# A minibinder against a RelE/ParE family toxin

The binder covers the target's N-terminal strand and parts of two helices beside it, a surface that mixes exposed backbone, nonpolar side chains and several lysines. The target is a type II toxin-antitoxin system RelE/ParE family toxin from Alphaproteobacteria.

Target sequence: MKTVILSKAASKALAKIPANEAEKIDDKIKQLALDDGSLANNVTRLQGTTAFRLRVGDWRVIYDDDGMTLSITAIGARGSVY

Starting binder, 92 residues: HVKLSDAKKMAKELVEKIESEYPVKLIITVEENPPGPFGPNEVKAVLYNDKGDIIQSVIFYSFEKFFANYKGLPELFKKAIEKDEAEQRAAQ

Computed backbone of the complex, before any changes:
């Protein structure tokens, strides 16, 4: 499984999210770190970048993936994070 | 084979090192899970500045991955602390 590193911004955002929603986001990030392809329908490559966006209900997780580490750069509500 | 007790000892030593050198709080949670539907073992490190704000998080999904990356964690945290301090100065 890949190591997960959260930026300051992502860490602060997750801490402000209600606990039940943050748990869902944590579970999906763990599933993403497994790298088994099960989240392919929930992942979009961001246009004009090498970054990815993971959909978790009404939340979006922006991340980079170098093959060994998931670097979570932002977490936010739908429409507030591209 | 890295055991729960080894991972907990390593986590405690890392917390003591970082908190002795910087005005921060480092919380490391070490969780052992049985094989199967319970999910993997986990080591989660969360770094807080002296205002109580989170400034870095890192998650390892095995004790072996924590062990393998252990030597690099002080530098990772140092960089996060330096970046946070620079951002605080710029905001003044």
């Amino acid at each position: 499984m890949k190591t997960v590193i959260l930026s300051k911004a992502a860490s602060k955002a997750l801490a402000k999210i209600p606990a039940n929603e943050a748990e869902k986001i944590d579970d999906k990030i763990k599933q993403l770190a497994l790298d088994d392809g099960s989240l392919a329908n929930n992942v979009t490559r961001l246009q004009g970048t090498t970054a990815f966006r993971l959909r978790v209900g009404d939340w979006r997780v922006i991340y980079d993936d170098d093959g060994m580490t998931l670097s979570i750069t932002a977490i936010g509500a739908r429409g507030s994070v591209y | 084979h890295v055991k729960l007790s080894d991972a907990k000892k390593m986590a405690k030593e890392l917390v003591e090192k970082i908190e002795s050198e910087y005005p921060v709080k480092l919380i490391i949670t070490v969780e052992e899970n049985p094989p199967g539907p319970f999910g993997p073992n986990e080591v989660k490190a969360v770094l807080y500045n002296d205002k109580g704000d989170i400034i870095q998080s890192v998650i390892f999904y095995s004790f072996e991955k924590f062990f393998a990356n252990y030597k690099g964690l002080p530098e990772l945290f140092k960089k996060a602390i330096e970046k946070d301090e620079a951002e605080q100065r710029a905001a003044q």

The binder's third strand pairs with the target's Val4 and Leu6, while its second helix forms salt bridges with the target's Lys8. All structures and binding changes here are computed, with nothing measured at the bench. Each step is compared with the reference, the best design up to that point.

## Step 1: F60K

The swap F60K underperforms in silico and is dropped. Phe60, on the binder's third strand, rests against the target's Thr3, whereas the lysine variant cannot be placed reliably. A charge may be unwelcome beside the paired strands.

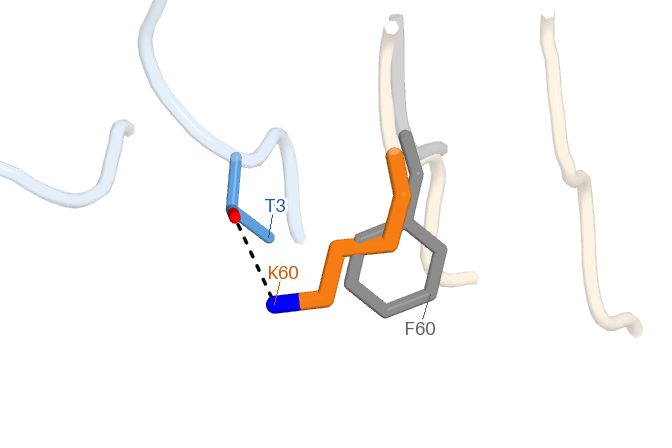
F60K beside the target's Thr3, with the old side chain gray, the new one orange and the target's residues blue. Only one of the repeated predictions is pictured each time, with dashes for its possible hydrogen bonds; the text follows the consensus of the predictions, so the two can differ.

## Step 2: I54K

Predicted affinity falls with I54K, so the start remains the reference. Ile54, in the loop before the third strand, touches the target's Ser11. With lysine, the modelled complex is too uncertain to show why.

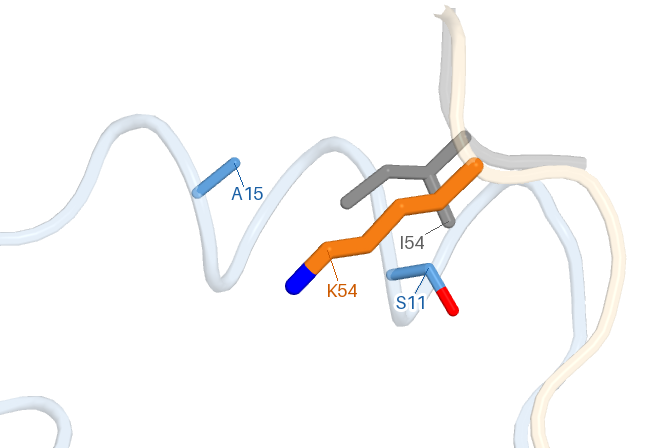
I54K with the target's Ser11 and Ala15.

## Step 3: K65L

K65L is favored by the calculation and enters the reference. Lys65, on the second helix, hydrogen-bonds to the backbone of the target's Met1; leucine instead lies against the target's Thr3. Nonpolar packing seems to suit this spot, even though the binder's Glu42 loses its salt bridge to the target's Lys30.

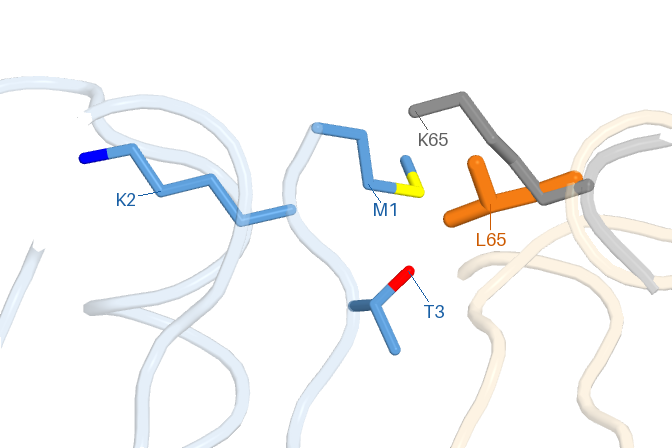
K65L with the target's Met1, Lys2 and Thr3.

## Step 4: E82K

The predicted effect of E82K is neutral, and the swap is left out. Neither residue makes lasting contact with the target from this part of the second helix, which probably explains why reversing the charge matters little.

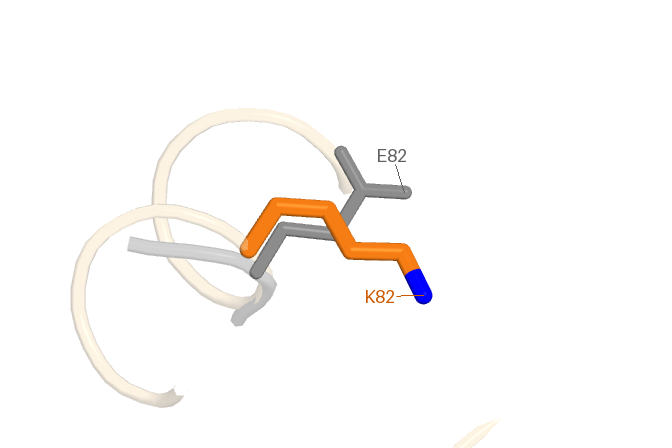
E82K, with no target residue near enough to draw.

## Step 5: F60V

F60V leaves predicted affinity about level, and Phe60 stays. Valine only grazes the target's Thr3, and the binder's Ile59 and Leu65 lose packing. In possible compensation, the binder's Asn69 hydrogen-bonds to Thr3 and its Leu76 meets the target's Ile5. Position 60 appears to tolerate a smaller nonpolar residue better than lysine.

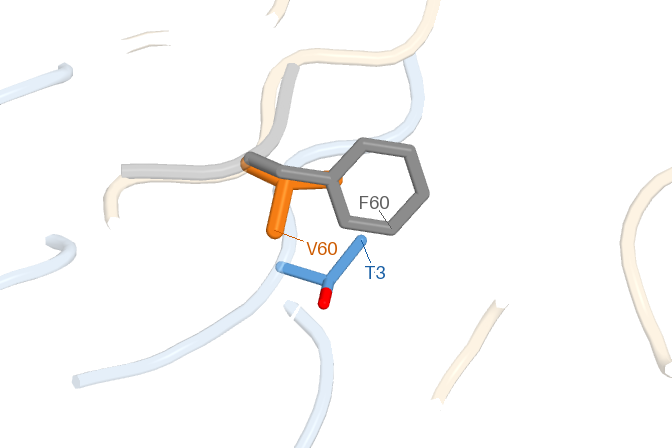
F60V beside the target's Thr3.

## Step 6: I55T and S57T

Together, I55T and S57T greatly outperform the reference in silico, and both third-strand swaps are carried forward. Ile55 leans on the target's Lys8, while Thr55 merely brushes Ser7 and Lys8. Thr57 retains serine's backbone pairing and packing with the target's Leu6 and its hydrogen bond to Ser11, and adds a bond from its own backbone to Ser11. The binder's Gln56 loses its bond to the Leu6 backbone.

Threonine's branched side chain favors strand geometry and may hold the hydroxyl at 57 in place, but neither swap is tested alone, so the credit cannot be divided.

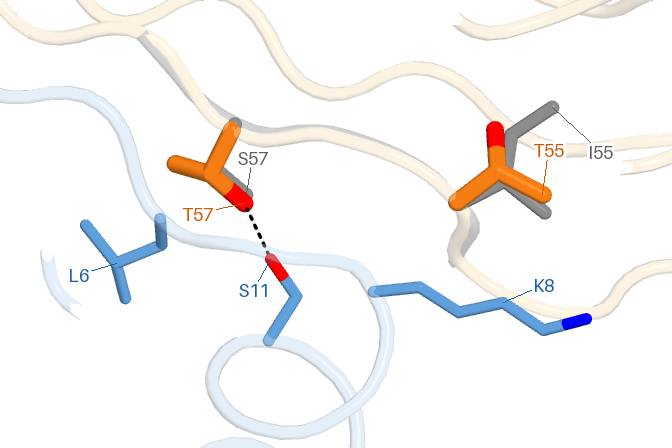
I55T and S57T with the target's Leu6, Lys8 and Ser11.

## Step 7: V58W

The calculation disfavors V58W, and valine is retained. Both side chains meet the target's Ile5 from the third strand, and the binder's Thr55, Gln56 and Tyr61 even gain packing. The contacts do not explain the decline, though tryptophan may be too bulky here.

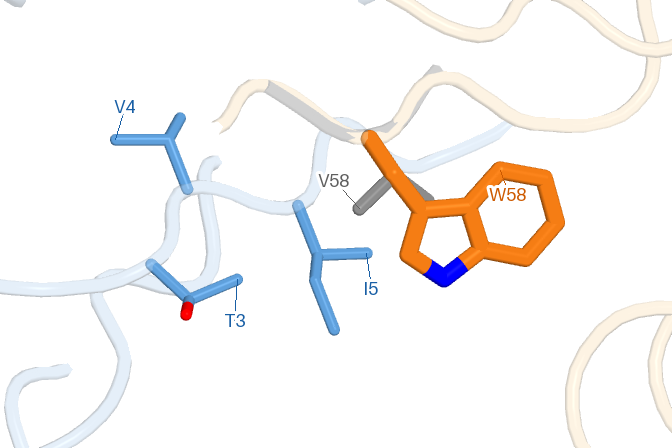
V58W with the target's Thr3, Val4 and Ile5.

## Step 8: T57Y

With T57Y, predicted affinity falls sharply, and the swap is rejected. Tyrosine preserves the pairing with the target's Leu6 but presses against Ser11 without either of threonine's hydrogen bonds to it. Its hydroxyl probably sits too far from the strand to substitute.

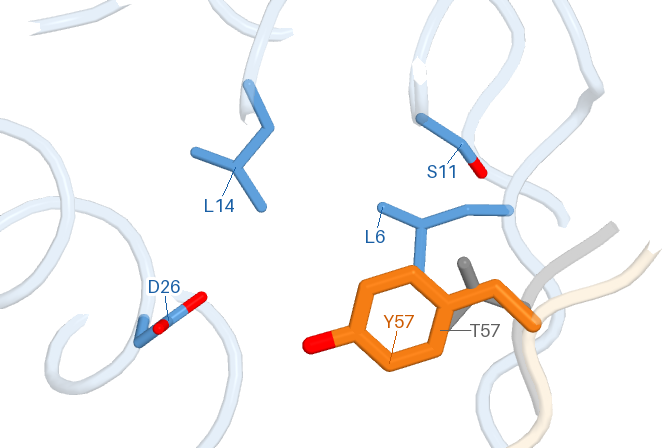
T57Y with the target's Leu6, Ser11, Leu14 and Asp26.

## Step 9: T57N

T57N has a strongly negative predicted effect, so Thr57 stays. Asparagine also keeps the contacts with the target's Leu6 and loses both bonds to Ser11. Since it is much smaller than tyrosine, the missing bonds look a likelier common cause than bulk.

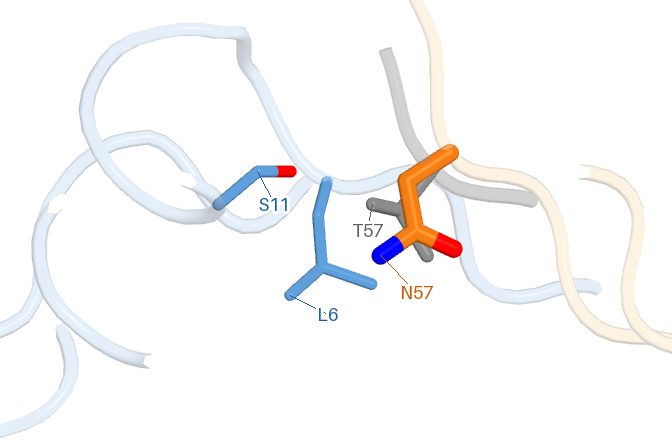
T57N with the target's Leu6 and Ser11.

## Step 10: I54V

I54V underperforms in silico and is set aside. The shorter loop residue still touches the target's Ser11 and adds Lys12, while the binder's Gln56 regains its bond to the Leu6 backbone. These contacts leave the loss unexplained.

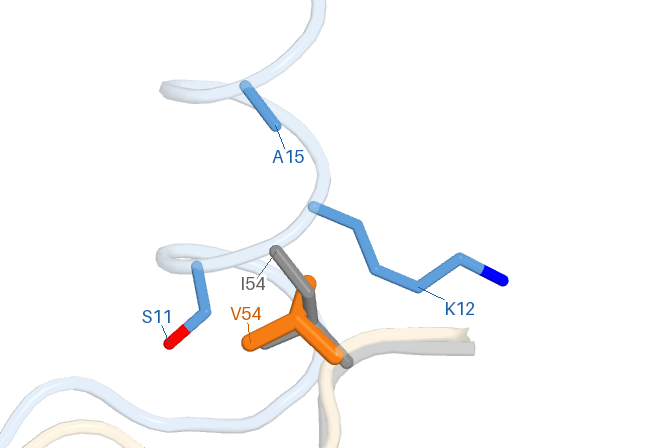
I54V with the target's Ser11, Lys12 and Ala15.

## Step 11: S62I

S62I is heavily disfavored by the calculation, and the reference stands. Ser62, in the loop after the third strand, lightly touches the target's Met1; isoleucine has no consistent partner. The binder's Gln56, Tyr61 and Leu65 gain contacts, so the cause may lie in the loop itself, which could accommodate a branched, nonpolar residue poorly.

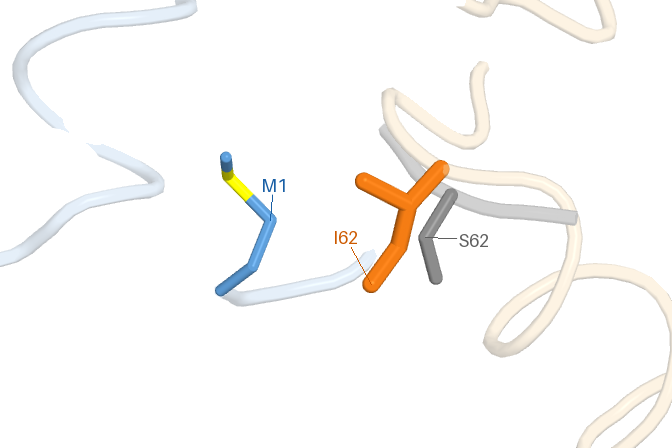
S62I beside the target's Met1.

## Step 12: T57L and Y61D

Combining T57L with Y61D makes predicted affinity fall steeply, and neither is kept. No dependable binding arrangement emerges. Leucine lacks the hydroxyl that Thr57 offers the target's Ser11, and aspartate removes the loop's Tyr61 ring from the target's Met1, Lys30 and Ala33. Either loss, or both, could be responsible.

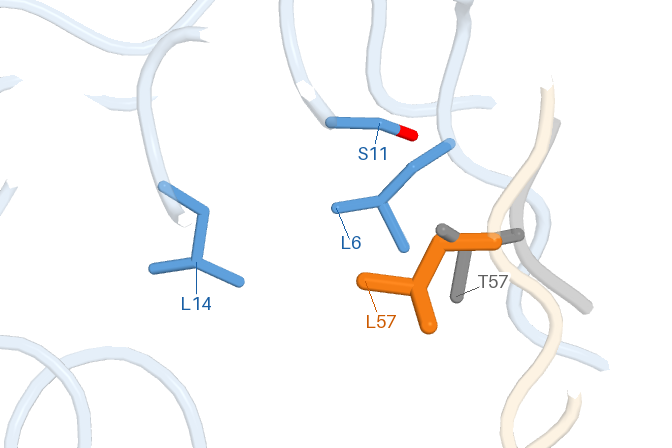
T57L with the target's Leu6, Ser11 and Leu14.

## Step 13: P40T

Predicted affinity rises with P40T, which joins the reference. Pro40, in the loop before the second strand, by now rests on the target's Lys30. Threonine keeps that contact and adds a hydrogen bond. Nearby, the binder's Pro37 gains packing with the target's Asp27 and a backbone bond to Lys30, and its Phe38 reaches the target's Gln31. Replacing proline may let the loop settle against this helix.

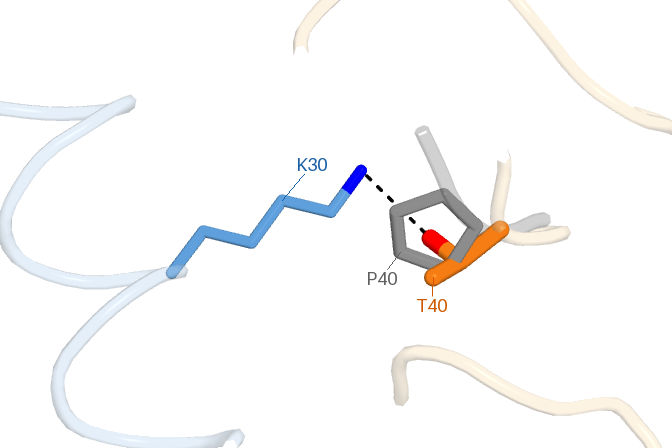
P40T beside the target's Lys30.

## Step 14: F38K

F38K performs on a par with the reference in silico and is not adopted. The loop's Phe38 covers the target's Lys30, Gln31 and Leu34. Lysine keeps Leu34 and forms a salt bridge with the target's Asp36, while the binder's Pro37 and Thr40 pick up packing, apparently an even trade.

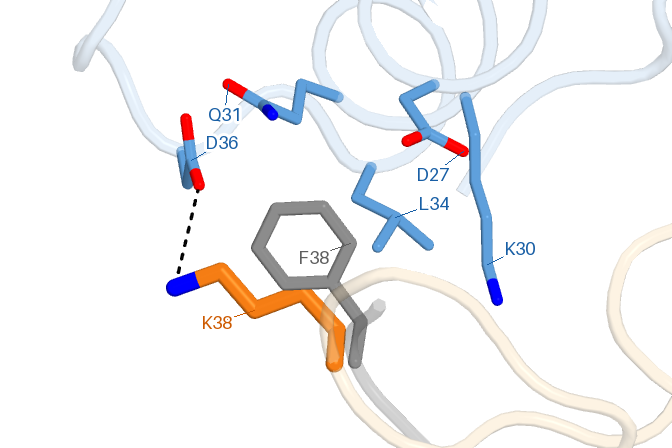
F38K with the target's Asp27, Lys30, Gln31, Leu34 and Asp36.

## Step 15: I54P

The calculation is essentially indifferent to I54P, so Ile54 remains. Proline touches the target's Lys12 as well as Ser11. The binder's Gln56 regains its bond to the Leu6 backbone, but it and Leu76 lose the target's Ile5. Valine touches the same two residues as proline yet fares worse, so these contacts give no simple rule.

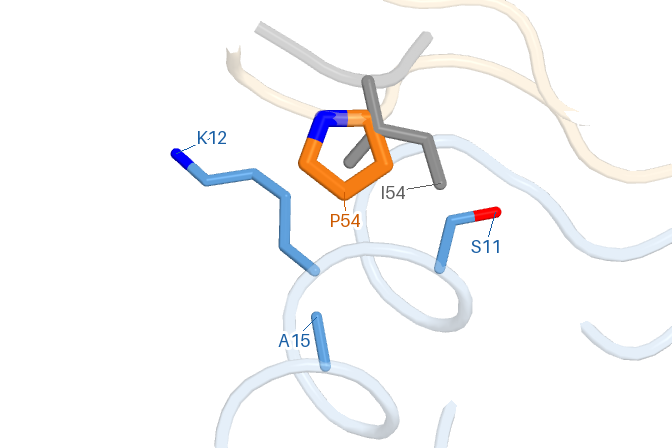
I54P with the target's Ser11, Lys12 and Ala15.

## Step 16: P37K

P37K has little predicted effect and is not carried forward. Like proline, lysine in this loop lies against the target's Asp27 and bonds to Lys30 through its backbone, which may be why the side chain matters little.

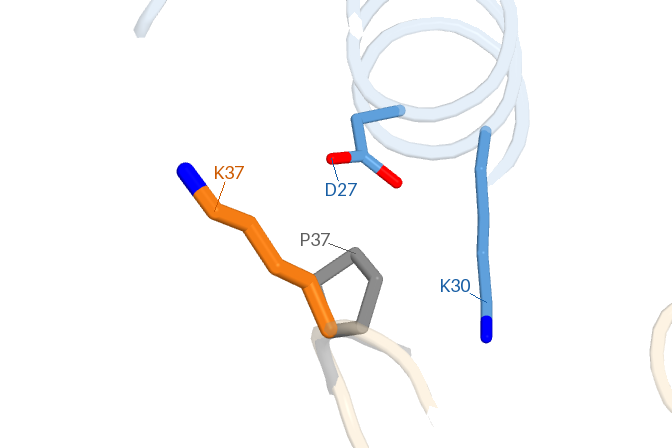
P37K with the target's Asp27 and Lys30.

## The design with P40T, I55T, S57T and K65L

The best design overall is the reference from step 13, which far outperforms the start in silico and has a confidently predicted interface.

Final sequence: HVKLSDAKKMAKELVEKIESEYPVKLIITVEENPPGPFGTNEVKAVLYNDKGDITQTVIFYSFELFFANYKGLPELFKKAIEKDEAEQRAAQ

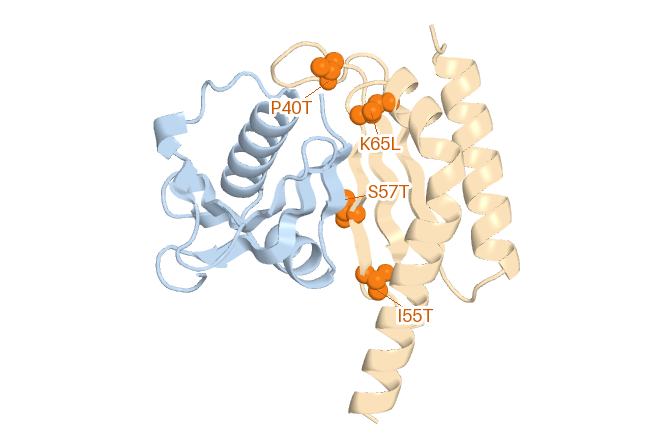
The final complex, with the target pale blue, the binder pale orange and side chains that differ from the start as orange spheres.

## What this target wants from a binder

The predictions favor a strand whose backbone, at positions 55, 57 and 59, pairs with the target's Lys8, Leu6 and Val4. Threonines at 55 and 57 are favored as a pair, with Thr57 hydrogen-bonding to the target's Ser11. Nonpolar side chains suit the adjoining surface: valine at 58 against the target's Ile5, phenylalanine or valine at 60 near Thr3, and leucine at 65, which ends up against Met1.

Around that strand, the favored model has the binder's Thr40 bonding to the target's Lys30, its Tyr61 covering Met1, Lys30 and Ala33, and its Asp84 and Glu87 forming salt bridges with Lys8. Binder positions 37, 38 and 82 tolerate lysine, and 54 accepts isoleucine or proline.

The calculations argue against tyrosine or asparagine at 57, isoleucine at 62 and the T57L and Y61D combination most strongly, and also against tryptophan at 58, lysine at 60, and lysine or valine at 54.